Improving a small protein binder for a HIT family protein, one step at a time

The surface in question belongs to a HIT family protein from Castellaniella, and the part of it that the binder covers is mostly helical. One patch offers a glutamine and a leucine side by side, with a histidine in the loop just beyond. The other runs along a helix and mixes proline, alanine and histidine with charged arginine and glutamate. A binder here has to satisfy both greasy and charged neighbors. All structures and outcomes below are computed predictions, not laboratory measurements.

Target sequence: MTTASSRPTTAGQPDCPLCDKQLENTLWESPQLRIIHVPDTPFIGYVRLVWRAHVAEMSDLSAPEQQTLMHLVFQVEALQRQLLHPDKINVASLGNQVAHVHWHVIPRWRTDPCFPDAIWAPSKQTPEHQAAWQSHTDALQPRVHALHEAIRQIPH

The binder is a minibinder of 65 residues, a small fold of helices and strands.

Starting binder sequence: MEEIVRKIEEAIGKPVSLTDDLATFEAKGYSFHIIRLDSGIVFIFAEKDNEMRKVSLEELLELIQ

Predicted complex (target, then binder):
Amino acid sequence: MTTASSRPTTAGQPDCPLCDKQLENTLWESPQLRIIHVPDTPFIGYVRLVWRAHVAEMSDLSAPEQQTLMHLVFQVEALQRQLLHPDKINVASLGNQVAHVHWHVIPRWRTDPCFPDAIWAPSKQTPEHQAAWQSHTDALQPRVHALHEAIRQIPH
Amino acid sequence: MEEIVRKIEEAIGKPVSLTDDLATFEAKGYSFHIIRLDSGIVFIFAEKDNEMRKVSLEELLELIQ
Repeated sequence: MTTASSRPTTAGQPDCPLCDKQLENTLWESPQLRIIHVPDTPFIGYVRLVWRAHVAEMSDLSAPEQQTLMHLVFQVEALQRQLLHPDKINVASLGNQVAHVHWHVIPRWRTDPCFPDAIWAPSKQTPEHQAAWQSHTDALQPRVHALHEAIRQIPH
Repeated sequence: MEEIVRKIEEAIGKPVSLTDDLATFEAKGYSFHIIRLDSGIVFIFAEKDNEMRKVSLEELLELIQ
């Protein structure tokens, strides 16, 4: 029976992609949450932090749970800044399509396909900008690998 | 980082360009990338055929022989 307590959950939802026992591209995990990278995207270095239990809103988590999750969100942001030197980091918990607590942490450059719009907006790139962006992301791949390794090594 | 780069320079017989936190060089068909975190931790990656894997300094030195 779900309650309005500090941990209101619905038992794992079979249609929720974030309720899978194994999430692909997991860099780090604990009993409370997983940190995954997002592959096959022009938004390099994109990381999601996914709460393990199926909880719909941040305010459904206890204060210590909120603090644990947000501390890790900010650690990921700091590593992205240190290693990728982006123009901005977007930190967002939306959830309109997947109502399971997760945070997007997305390095952004003024030359990325959607800047200054959110990454879900239509791409604004010309073919010339696409080529330049591809070259930029190719050059950053060693730093993306370092980001993933640094996340793997976050102490538990 | 400077010590690691110095050992590599001895092994390949030429200088390695080191920026603030990154050194990259080519040897034996690999591209090697050496990255230092602010914490002082150093990662080494060997890139070949569009694949990149983490290696130790010892493994790097073996690969460039």

In the starting model, the binder's Phe43 and Phe45, on strand 4, lie along the target helix that carries His145, Ala146, Glu149, Ala150 and Gln153. The binder's His33 and Ile35, on strand 3, rest on the target's Pro142, and Ile35 also reaches Ala146. Leu37 covers the target's Leu83, while Asp38 sits against Gln82 and hydrogen-bonds to it through its own backbone. Met52, on strand 5, touches Pro142 and His145. Two salt bridges complete the picture: binder Asp21 with target Arg143, and binder Glu54... in fact Lys54 in this sequence, with target Glu149.The first step changes three binder residues on the side facing that greasy patch and the glutamate: leucine 37 to isoleucine, aspartate 38 to serine, and lysine 54 to glutamate. Together they are predicted to be strongly damaging, so the starting design remains the parent. In the parent, Leu37 covers Leu83, Asp38 meets Gln82, and Lys54 pairs with Glu149. The prediction settles on no reliable placement for the variant, so its new contacts cannot be read. Placing a negative Glu54 where Lys54 met the target's negative Glu149 would plausibly cause repulsion, but the three mutations are not separated.

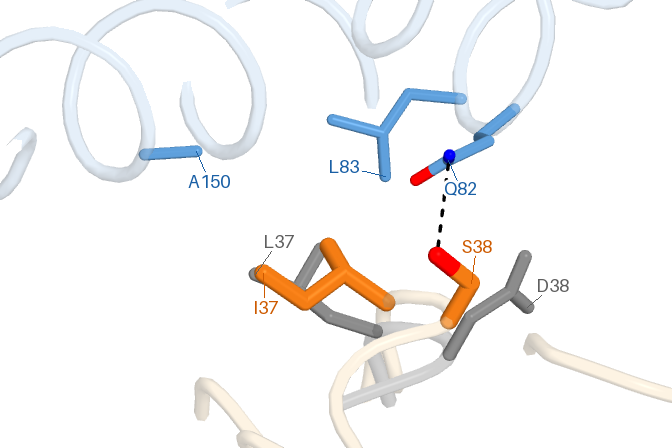
Leucine 37 to isoleucine and aspartate 38 to serine, with old side chains in gray, new ones in orange, and the target's Gln82, Leu83 and Ala150 in blue. In every panel, a dashed line is a polar contact in that particular model; the text follows the consensus of the predictions, so the two can differ.

Step 2 combines leucine 22 to methionine and phenylalanine 25 to leucine, both on strand 2, with methionine 52 to glutamate on strand 5. The set is predicted to weaken binding greatly, and the parent is unchanged. Leu22 only grazes the target's Arg143, whereas Met22 lies against both Pro142 and Arg143. Residue 25 has no steady target contact in either form. Glu52 keeps His145, now with a hydrogen bond, but gives up Met52's contact with Pro142. Losing that greasy contact may contribute, though the step cannot say which mutation matters most.

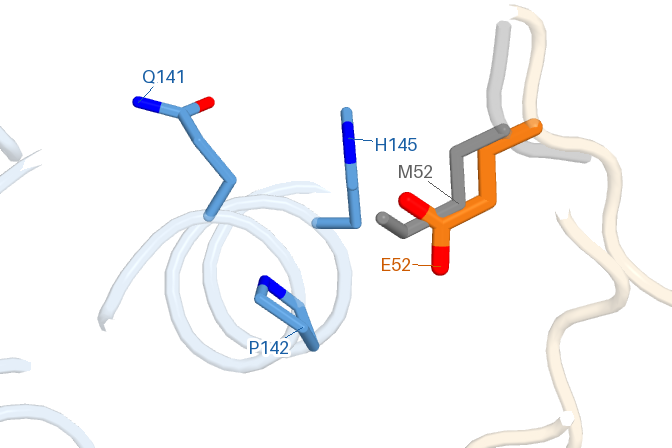
Methionine 52 to glutamate, shown with the target's Gln141, Pro142 and His145.

Step 3 makes a single mutation, leucine 37 to glutamine, on strand 3. It is predicted to bind more weakly, and the parent stays in place. Leu37 packs firmly against the target's Leu83. Gln37 spreads itself thinly instead, with only slight contact to Leu79, Gln82, Leu83 and Ala150. The likely reason is polarity: a glutamine side chain is a poorer partner for a leucine than another greasy side chain is.

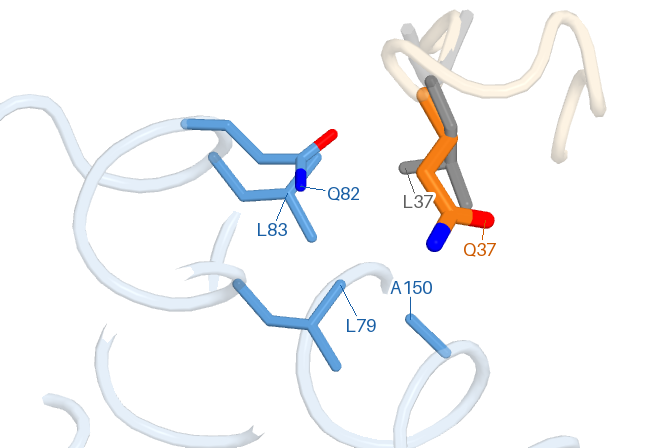
Leucine 37 to glutamine, shown with the target's Leu79, Gln82, Leu83 and Ala150.

In step 4, leucine 22 to methionine is tried by itself. This mutation is predicted to be advantageous, and the design carrying Met22 becomes the new parent. On strand 2, Leu22 had little more than a glancing contact with the target's Arg143. Met22 rests on Arg143 and on Pro142 as well. A plausible reading is that the longer, flexible, still greasy side chain covers more of this part of the target.

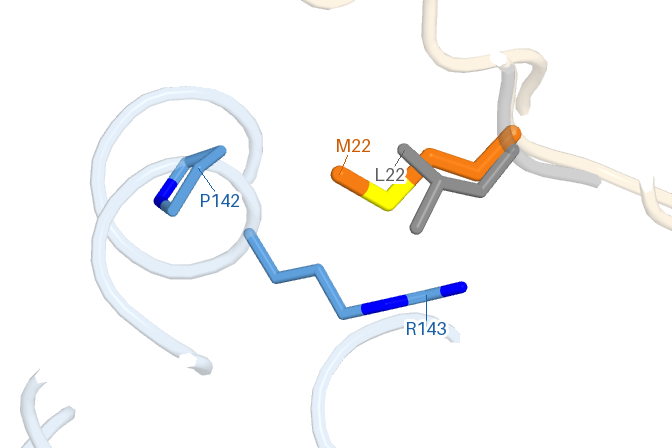
Leucine 22 to methionine, shown with the target's Pro142 and Arg143.

Step 5 turns to strand 3 with histidine 33 to glutamate. The mutation is predicted to weaken binding, so the parent with Met22 is kept. His33 sits against the target's Pro142. Glu33 leaves it, hydrogen-bonds to His85 and forms a salt bridge with Arg143. The whole binder shifts as this happens: Asp21 loses its own salt bridge with Arg143 and bonds to Gln82 instead, Met22 loses both its contacts, and Ile35 moves onto Gln82 and Leu83. The new charge pairing probably does not repay what the shift gives up.

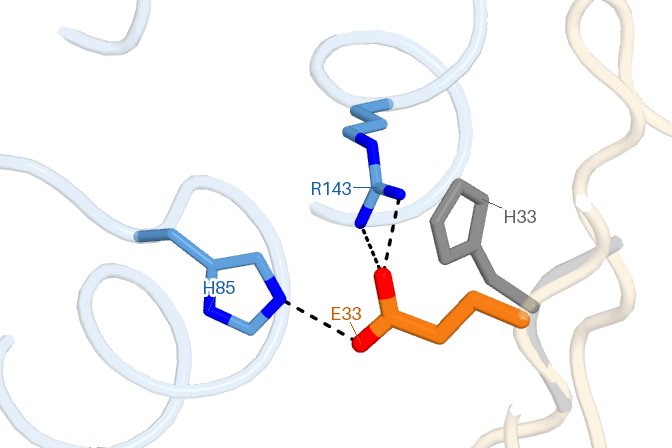
Histidine 33 to glutamate, with the old binder laid onto the new pose and the target's His85 and Arg143 shown.

Step 6 trims three side chains at once: leucine 37 to isoleucine, phenylalanine 43 to valine, and phenylalanine 45 to valine. The combination is predicted to be strongly damaging, and the parent does not change. Phe43 spans Ala146, Glu149, Ala150 and Gln153 on the target, but Val43 reaches only the first two. Val45 keeps His145 and loses Ala146. Ile37 trades Gln82 for Ala150 while holding Leu83, and Asp38's backbone hydrogen bond to Gln82 disappears. Smaller side chains in place of two aromatic rings likely leave the helix less well covered, although no single mutation can be blamed.

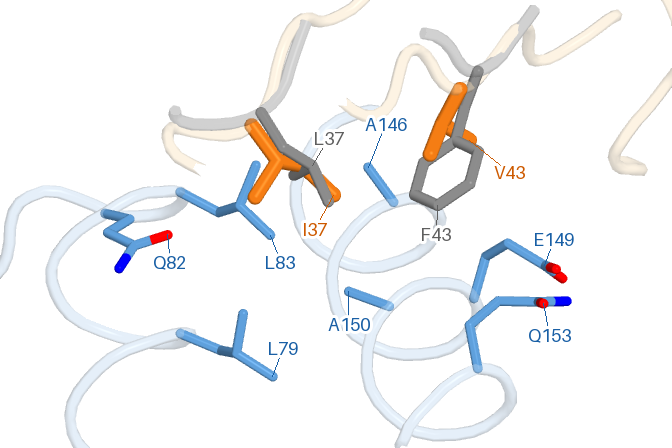
Phenylalanine 43 to valine and leucine 37 to isoleucine, shown with the target's Leu79, Gln82, Leu83, Ala146, Glu149, Ala150 and Gln153.

Step 7 brings together methionine 22 to glycine, leucine 37 to aspartate, and phenylalanine 45 to histidine. Binding is predicted to be much weaker, and the parent is retained. The three original residues cover separate places: Met22 lies on Pro142 and Arg143, Leu37 on Gln82 and Leu83, and Phe45 on His145 and Ala146. No dependable pose emerges for the variant, so what replaces those contacts is unknown. All three mutations remove greasy surface, which may be why the set does so poorly.

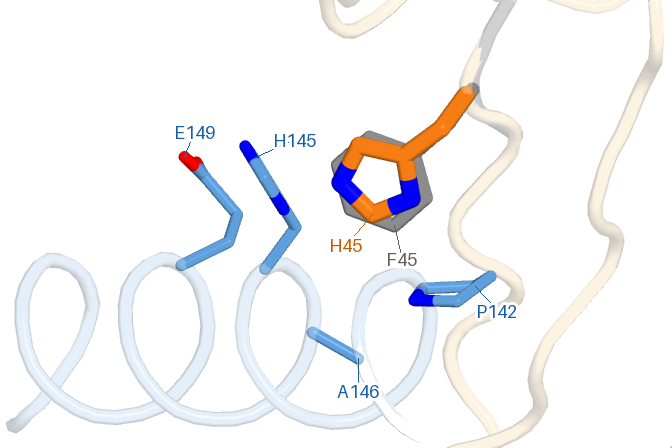
Phenylalanine 45 to histidine, with the variant laid onto the earlier pose and the target's Pro142, His145, Ala146 and Glu149 shown.

Step 8 introduces isoleucine 35 to arginine, aspartate 38 to lysine, and methionine 52 to serine. The trio is predicted to be strongly damaging, leaving the parent as before. Ile35 lies centrally in the interface, on Pro142, Arg143 and Ala146 of the target; Asp38 meets Gln82, and Met52 meets Pro142 and His145. The variant has no trustworthy docked arrangement to compare. An arginine at position 35 would bring positive charge toward the target's own Arg143, a plausible source of trouble, but the other two mutations may share in it.

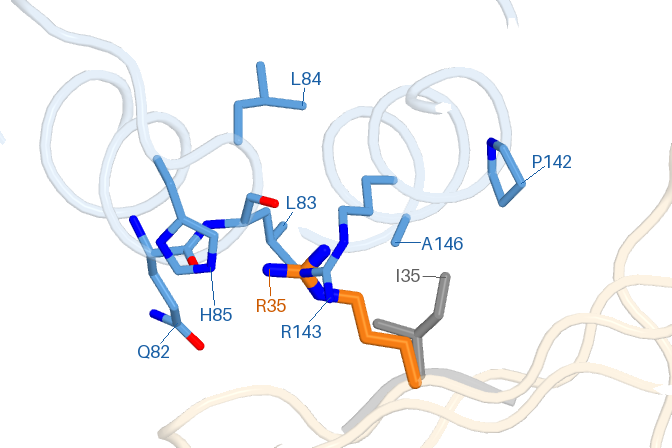
Isoleucine 35 to arginine, with the variant laid onto the earlier pose and the target's Gln82, Leu83, Leu84, His85, Pro142, Arg143 and Ala146 shown.

Step 9 changes aspartate 21 to alanine, isoleucine 35 to leucine, and phenylalanine 43 to tyrosine. Together they are predicted to bind far more weakly, and the parent carries on. Asp21, in a loop, holds a salt bridge with the target's Arg143. Ile35 and Phe43 supply greasy contact along the neighboring helix. Again the prediction gives no firm placement for the variant. Alanine cannot replace the charge of Asp21, so the salt bridge must be lost, but how much of the outcome follows from that is not shown here.

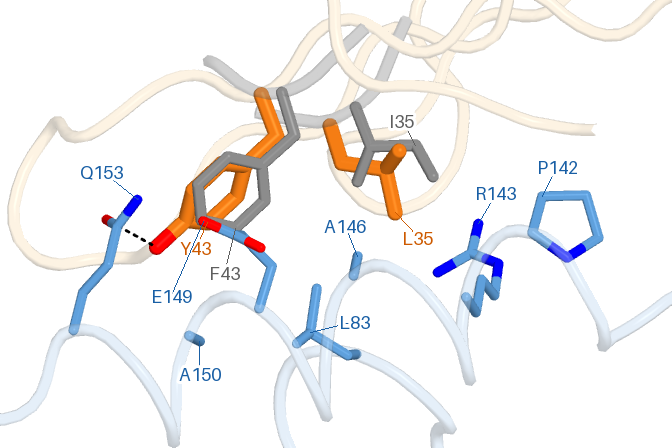
Phenylalanine 43 to tyrosine and isoleucine 35 to leucine, shown with the target's Leu83, Pro142, Arg143, Ala146, Glu149, Ala150 and Gln153.

Step 10 tests methionine 22 to arginine, histidine 33 to arginine, and leucine 37 to alanine. The result is predicted to be strongly damaging, and the parent is still the Met22 design. Met22 and His33 both lie against the target's Pro142, with Met22 also touching Arg143, while Leu37 covers Gln82 and Leu83. The variant's contacts cannot be read with any assurance. Two added positive charges close to the target's Arg143 would be expected to repel it, though the shortened residue 37 could also contribute.

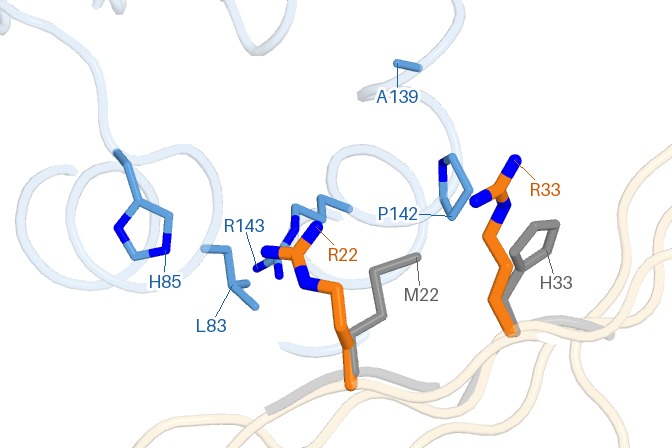
Histidine 33 to arginine and methionine 22 to arginine, with the variant laid onto the earlier pose and the target's Leu83, His85, Ala139, Pro142 and Arg143 shown.

Step 11 is a small change on strand 4, phenylalanine 45 to tyrosine. It is predicted to weaken binding greatly, and the parent stays. The contacts do not explain this. Tyr45 still lies on the target's His145 and Ala146, just as Phe45 does, and its side chain even adds a hydrogen bond to the backbone of His145. A visible extra bond is evidently no guarantee of a better prediction.

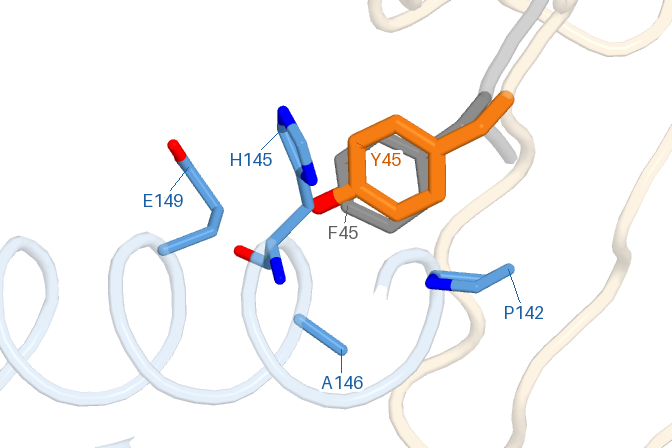
Phenylalanine 45 to tyrosine, shown with the target's Pro142, His145, Ala146 and Glu149.

Step 12 moves away from the contact surface with isoleucine 12 to glycine, arginine 36 to lysine, and asparagine 50 to glycine. The set is predicted to be advantageous, and all three mutations join Met22 in the new parent. Residues 12 and 50 are in loops and residue 36 is on strand 3. None has a steady contact with the target before or after, so the interface offers no explanation. Any benefit may come indirectly, through the binder's own fold, and it cannot be assigned to one mutation.

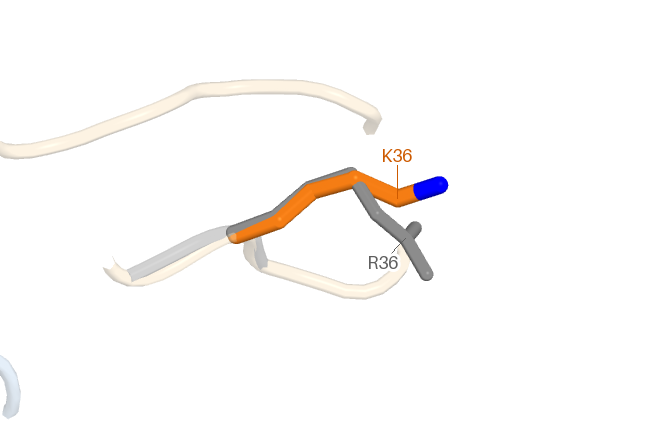
Arginine 36 to lysine, at a position with no target residue close enough to be drawn.

In step 13 the new parent receives histidine 33 to tryptophan. The mutation is predicted to bind more weakly, so the parent is not replaced. Trp33 remains against the target's Pro142, where His33 was. Its neighbor Met22, however, no longer touches that proline. The larger ring probably competes with Met22 for the same small surface, so that one contact is kept at the expense of another.

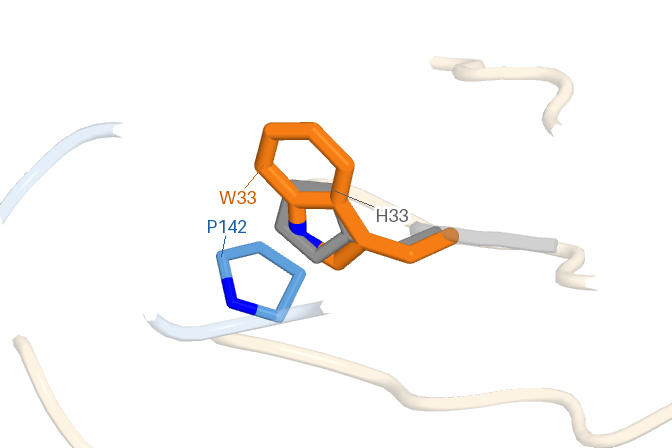
Histidine 33 to tryptophan, shown with the target's Pro142.

Step 14 places a new charge on strand 1, threonine 19 to glutamate. The mutation is predicted to be tolerated, with binding about the same, and the parent is kept. Thr19 has only slight contact with the target's Arg143, whereas Glu19 forms a salt bridge with it. Opposite charges suit each other here, yet the gain is not visible in the outcome. Perhaps this arginine, already paired with Asp21, has little more to give.

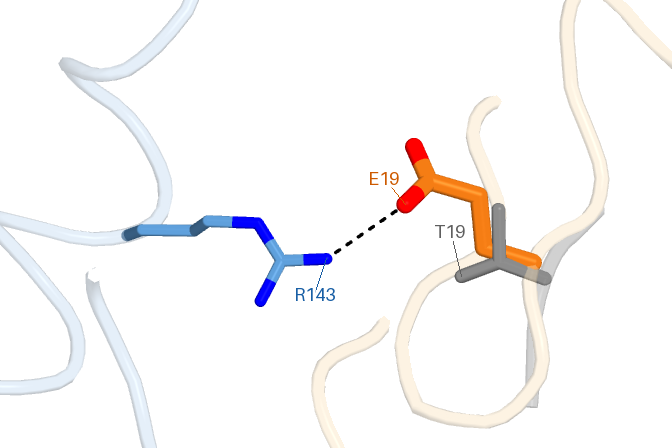
Threonine 19 to glutamate, shown with the target's Arg143.

Step 15 isolates aspartate 21 to alanine. On its own it is predicted to be strongly damaging, and the parent remains. Asp21 makes the salt bridge with the target's Arg143 from its loop. With Ala21, the prediction no longer finds a reliable way to dock the binder, so no new contacts can be described. Alanine has no charge to offer the arginine, and the loss of that pairing is the likeliest reason.

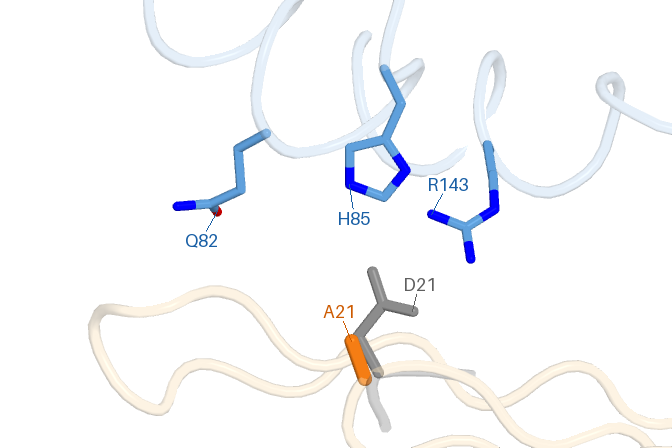
Aspartate 21 to alanine, shown with the target's Gln82, His85 and Arg143.

Step 16 makes three conservative changes: isoleucine 4 to valine in helix 1, isoleucine 35 to valine on strand 3, and isoleucine 44 to leucine on strand 4. Together they are predicted to be tolerated, with no clear change in binding, and the parent is not updated. Residues 4 and 44 have no steady target contact in either form. Val35 keeps Ala146 but loses Ile35's contact with Pro142, while Phe45 gains one with Glu149. All the replacements remain greasy, which may be why so little changes.

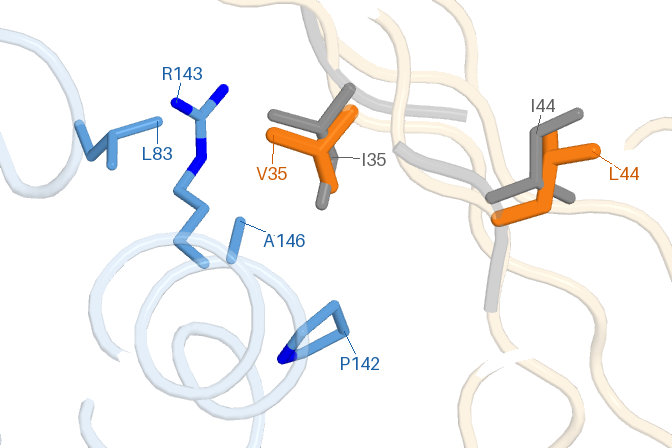
Isoleucine 35 to valine and isoleucine 44 to leucine, shown with the target's Leu83, Pro142, Arg143 and Ala146.

Step 17 returns to phenylalanine 45 to tyrosine, now on the updated parent. It is again predicted to be strongly damaging, and the parent holds. The contacts match those seen earlier: Tyr45 stays on the target's His145 and Ala146 and adds a side-chain hydrogen bond to the backbone of His145. One possible inference is that the added polar hydroxyl costs more than its bond returns, but the contacts themselves do not show this.

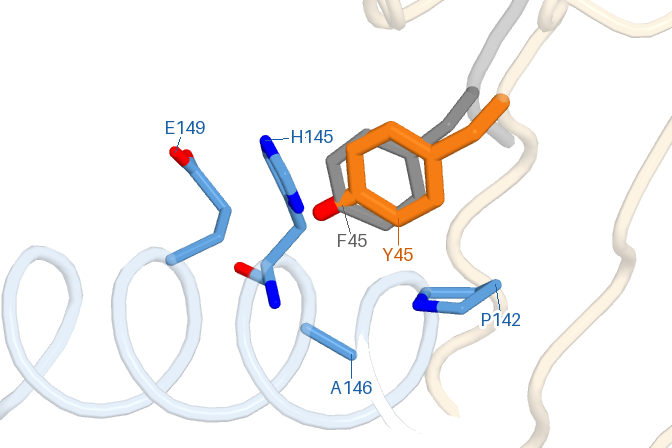
Phenylalanine 45 to tyrosine on the updated parent, shown with the target's Pro142, His145, Ala146 and Glu149.

Step 18 takes isoleucine 35 to valine alone. It is predicted to be tolerated, binding about as well as the parent, which is kept. Val35 holds on to the target's Ala146 and gives up Pro142, as in the earlier combination. A slightly smaller greasy side chain seems sufficient here, perhaps because Met22, His33 and Met52 also lie against that proline.

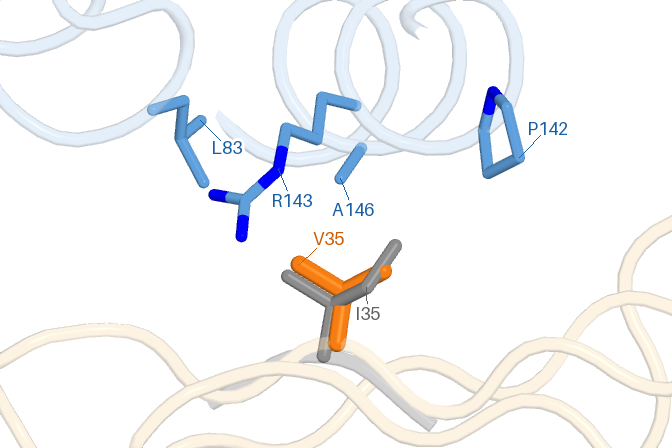
Isoleucine 35 to valine, shown with the target's Leu83, Pro142, Arg143 and Ala146.

Step 19 joins phenylalanine 25 to leucine, phenylalanine 32 to leucine, and isoleucine 41 to lysine. The set is predicted to be tolerated, with binding about the same, and the parent is not replaced. Residues 25 and 32 have no steady target contact before or after. On strand 4, Ile41 only grazes the target's Gln153, while Lys41 hydrogen-bonds to it. The added bond brings no clear gain, perhaps because it lies at one end of the contact surface.

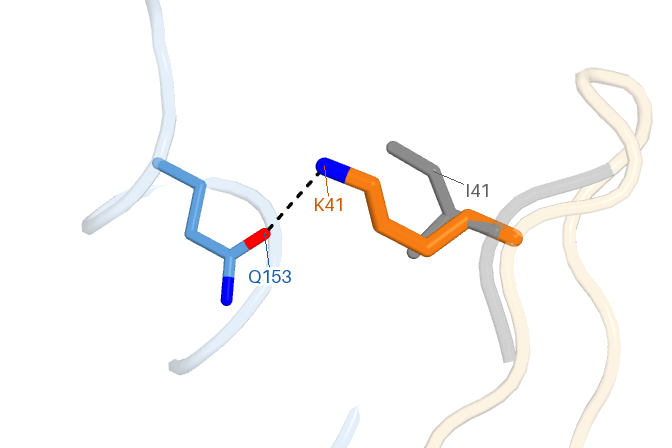
Isoleucine 41 to lysine, shown with the target's Gln153.

The best design overall is therefore the parent from step 12, which carries Met22, Gly12, Lys36 and Gly50. It is predicted to bind more tightly than the starting design.

Final binder sequence: MEEIVRKIEEAGGKPVSLTDDMATFEAKGYSFHIIKLDSGIVFIFAEKDGEMRKVSLEELLELIQ

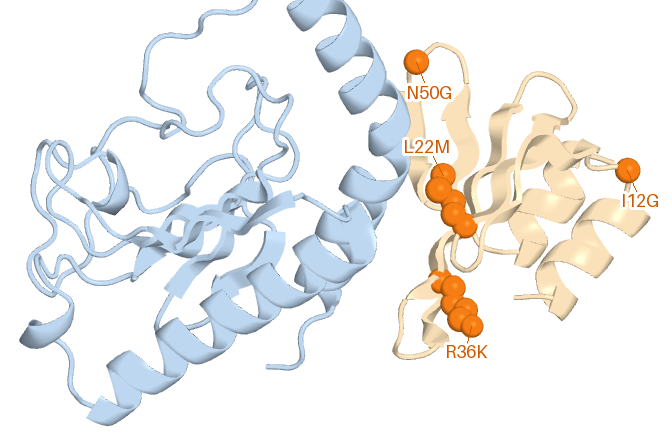
The whole final complex, with the target in pale blue, the binder in pale orange, and the side chains that differ from the start as orange spheres.

What this target wants, as far as the predictions favor anything, is a greasy surface held in place by a few well-placed charges. Asp21 deserves the most protection: it pairs with the target's Arg143, and removing it alone is strongly damaging. At position 22, a long, flexible, greasy methionine is favored over leucine. His33 is best left alone, since both glutamate and tryptophan weaken the prediction there. Position 35 needs a greasy side chain but accepts valine as readily as isoleucine.

Leu37 suits the target's Leu83, and polar glutamine is a poor substitute. Phe45 should stay phenylalanine, because tyrosine fails on two different parents despite its extra hydrogen bond. Phe43 covers much of the target helix and is worth keeping, but its replacements were tested only in groups. The same doubt applies to Asp38 beside Gln82, Met52 beside Pro142 and His145, and Lys54 opposite Glu149: each was changed only alongside other residues, so keeping them is the cautious choice.

Two broader habits follow. New polar contacts should not be counted as gains by themselves, since those at positions 19 and 41 leave binding about the same and those at 33 and 45 accompany weaker binding. Residues away from the interface also deserve attention, because the joint change at 12, 36 and 50 is predicted to help without touching the target at all.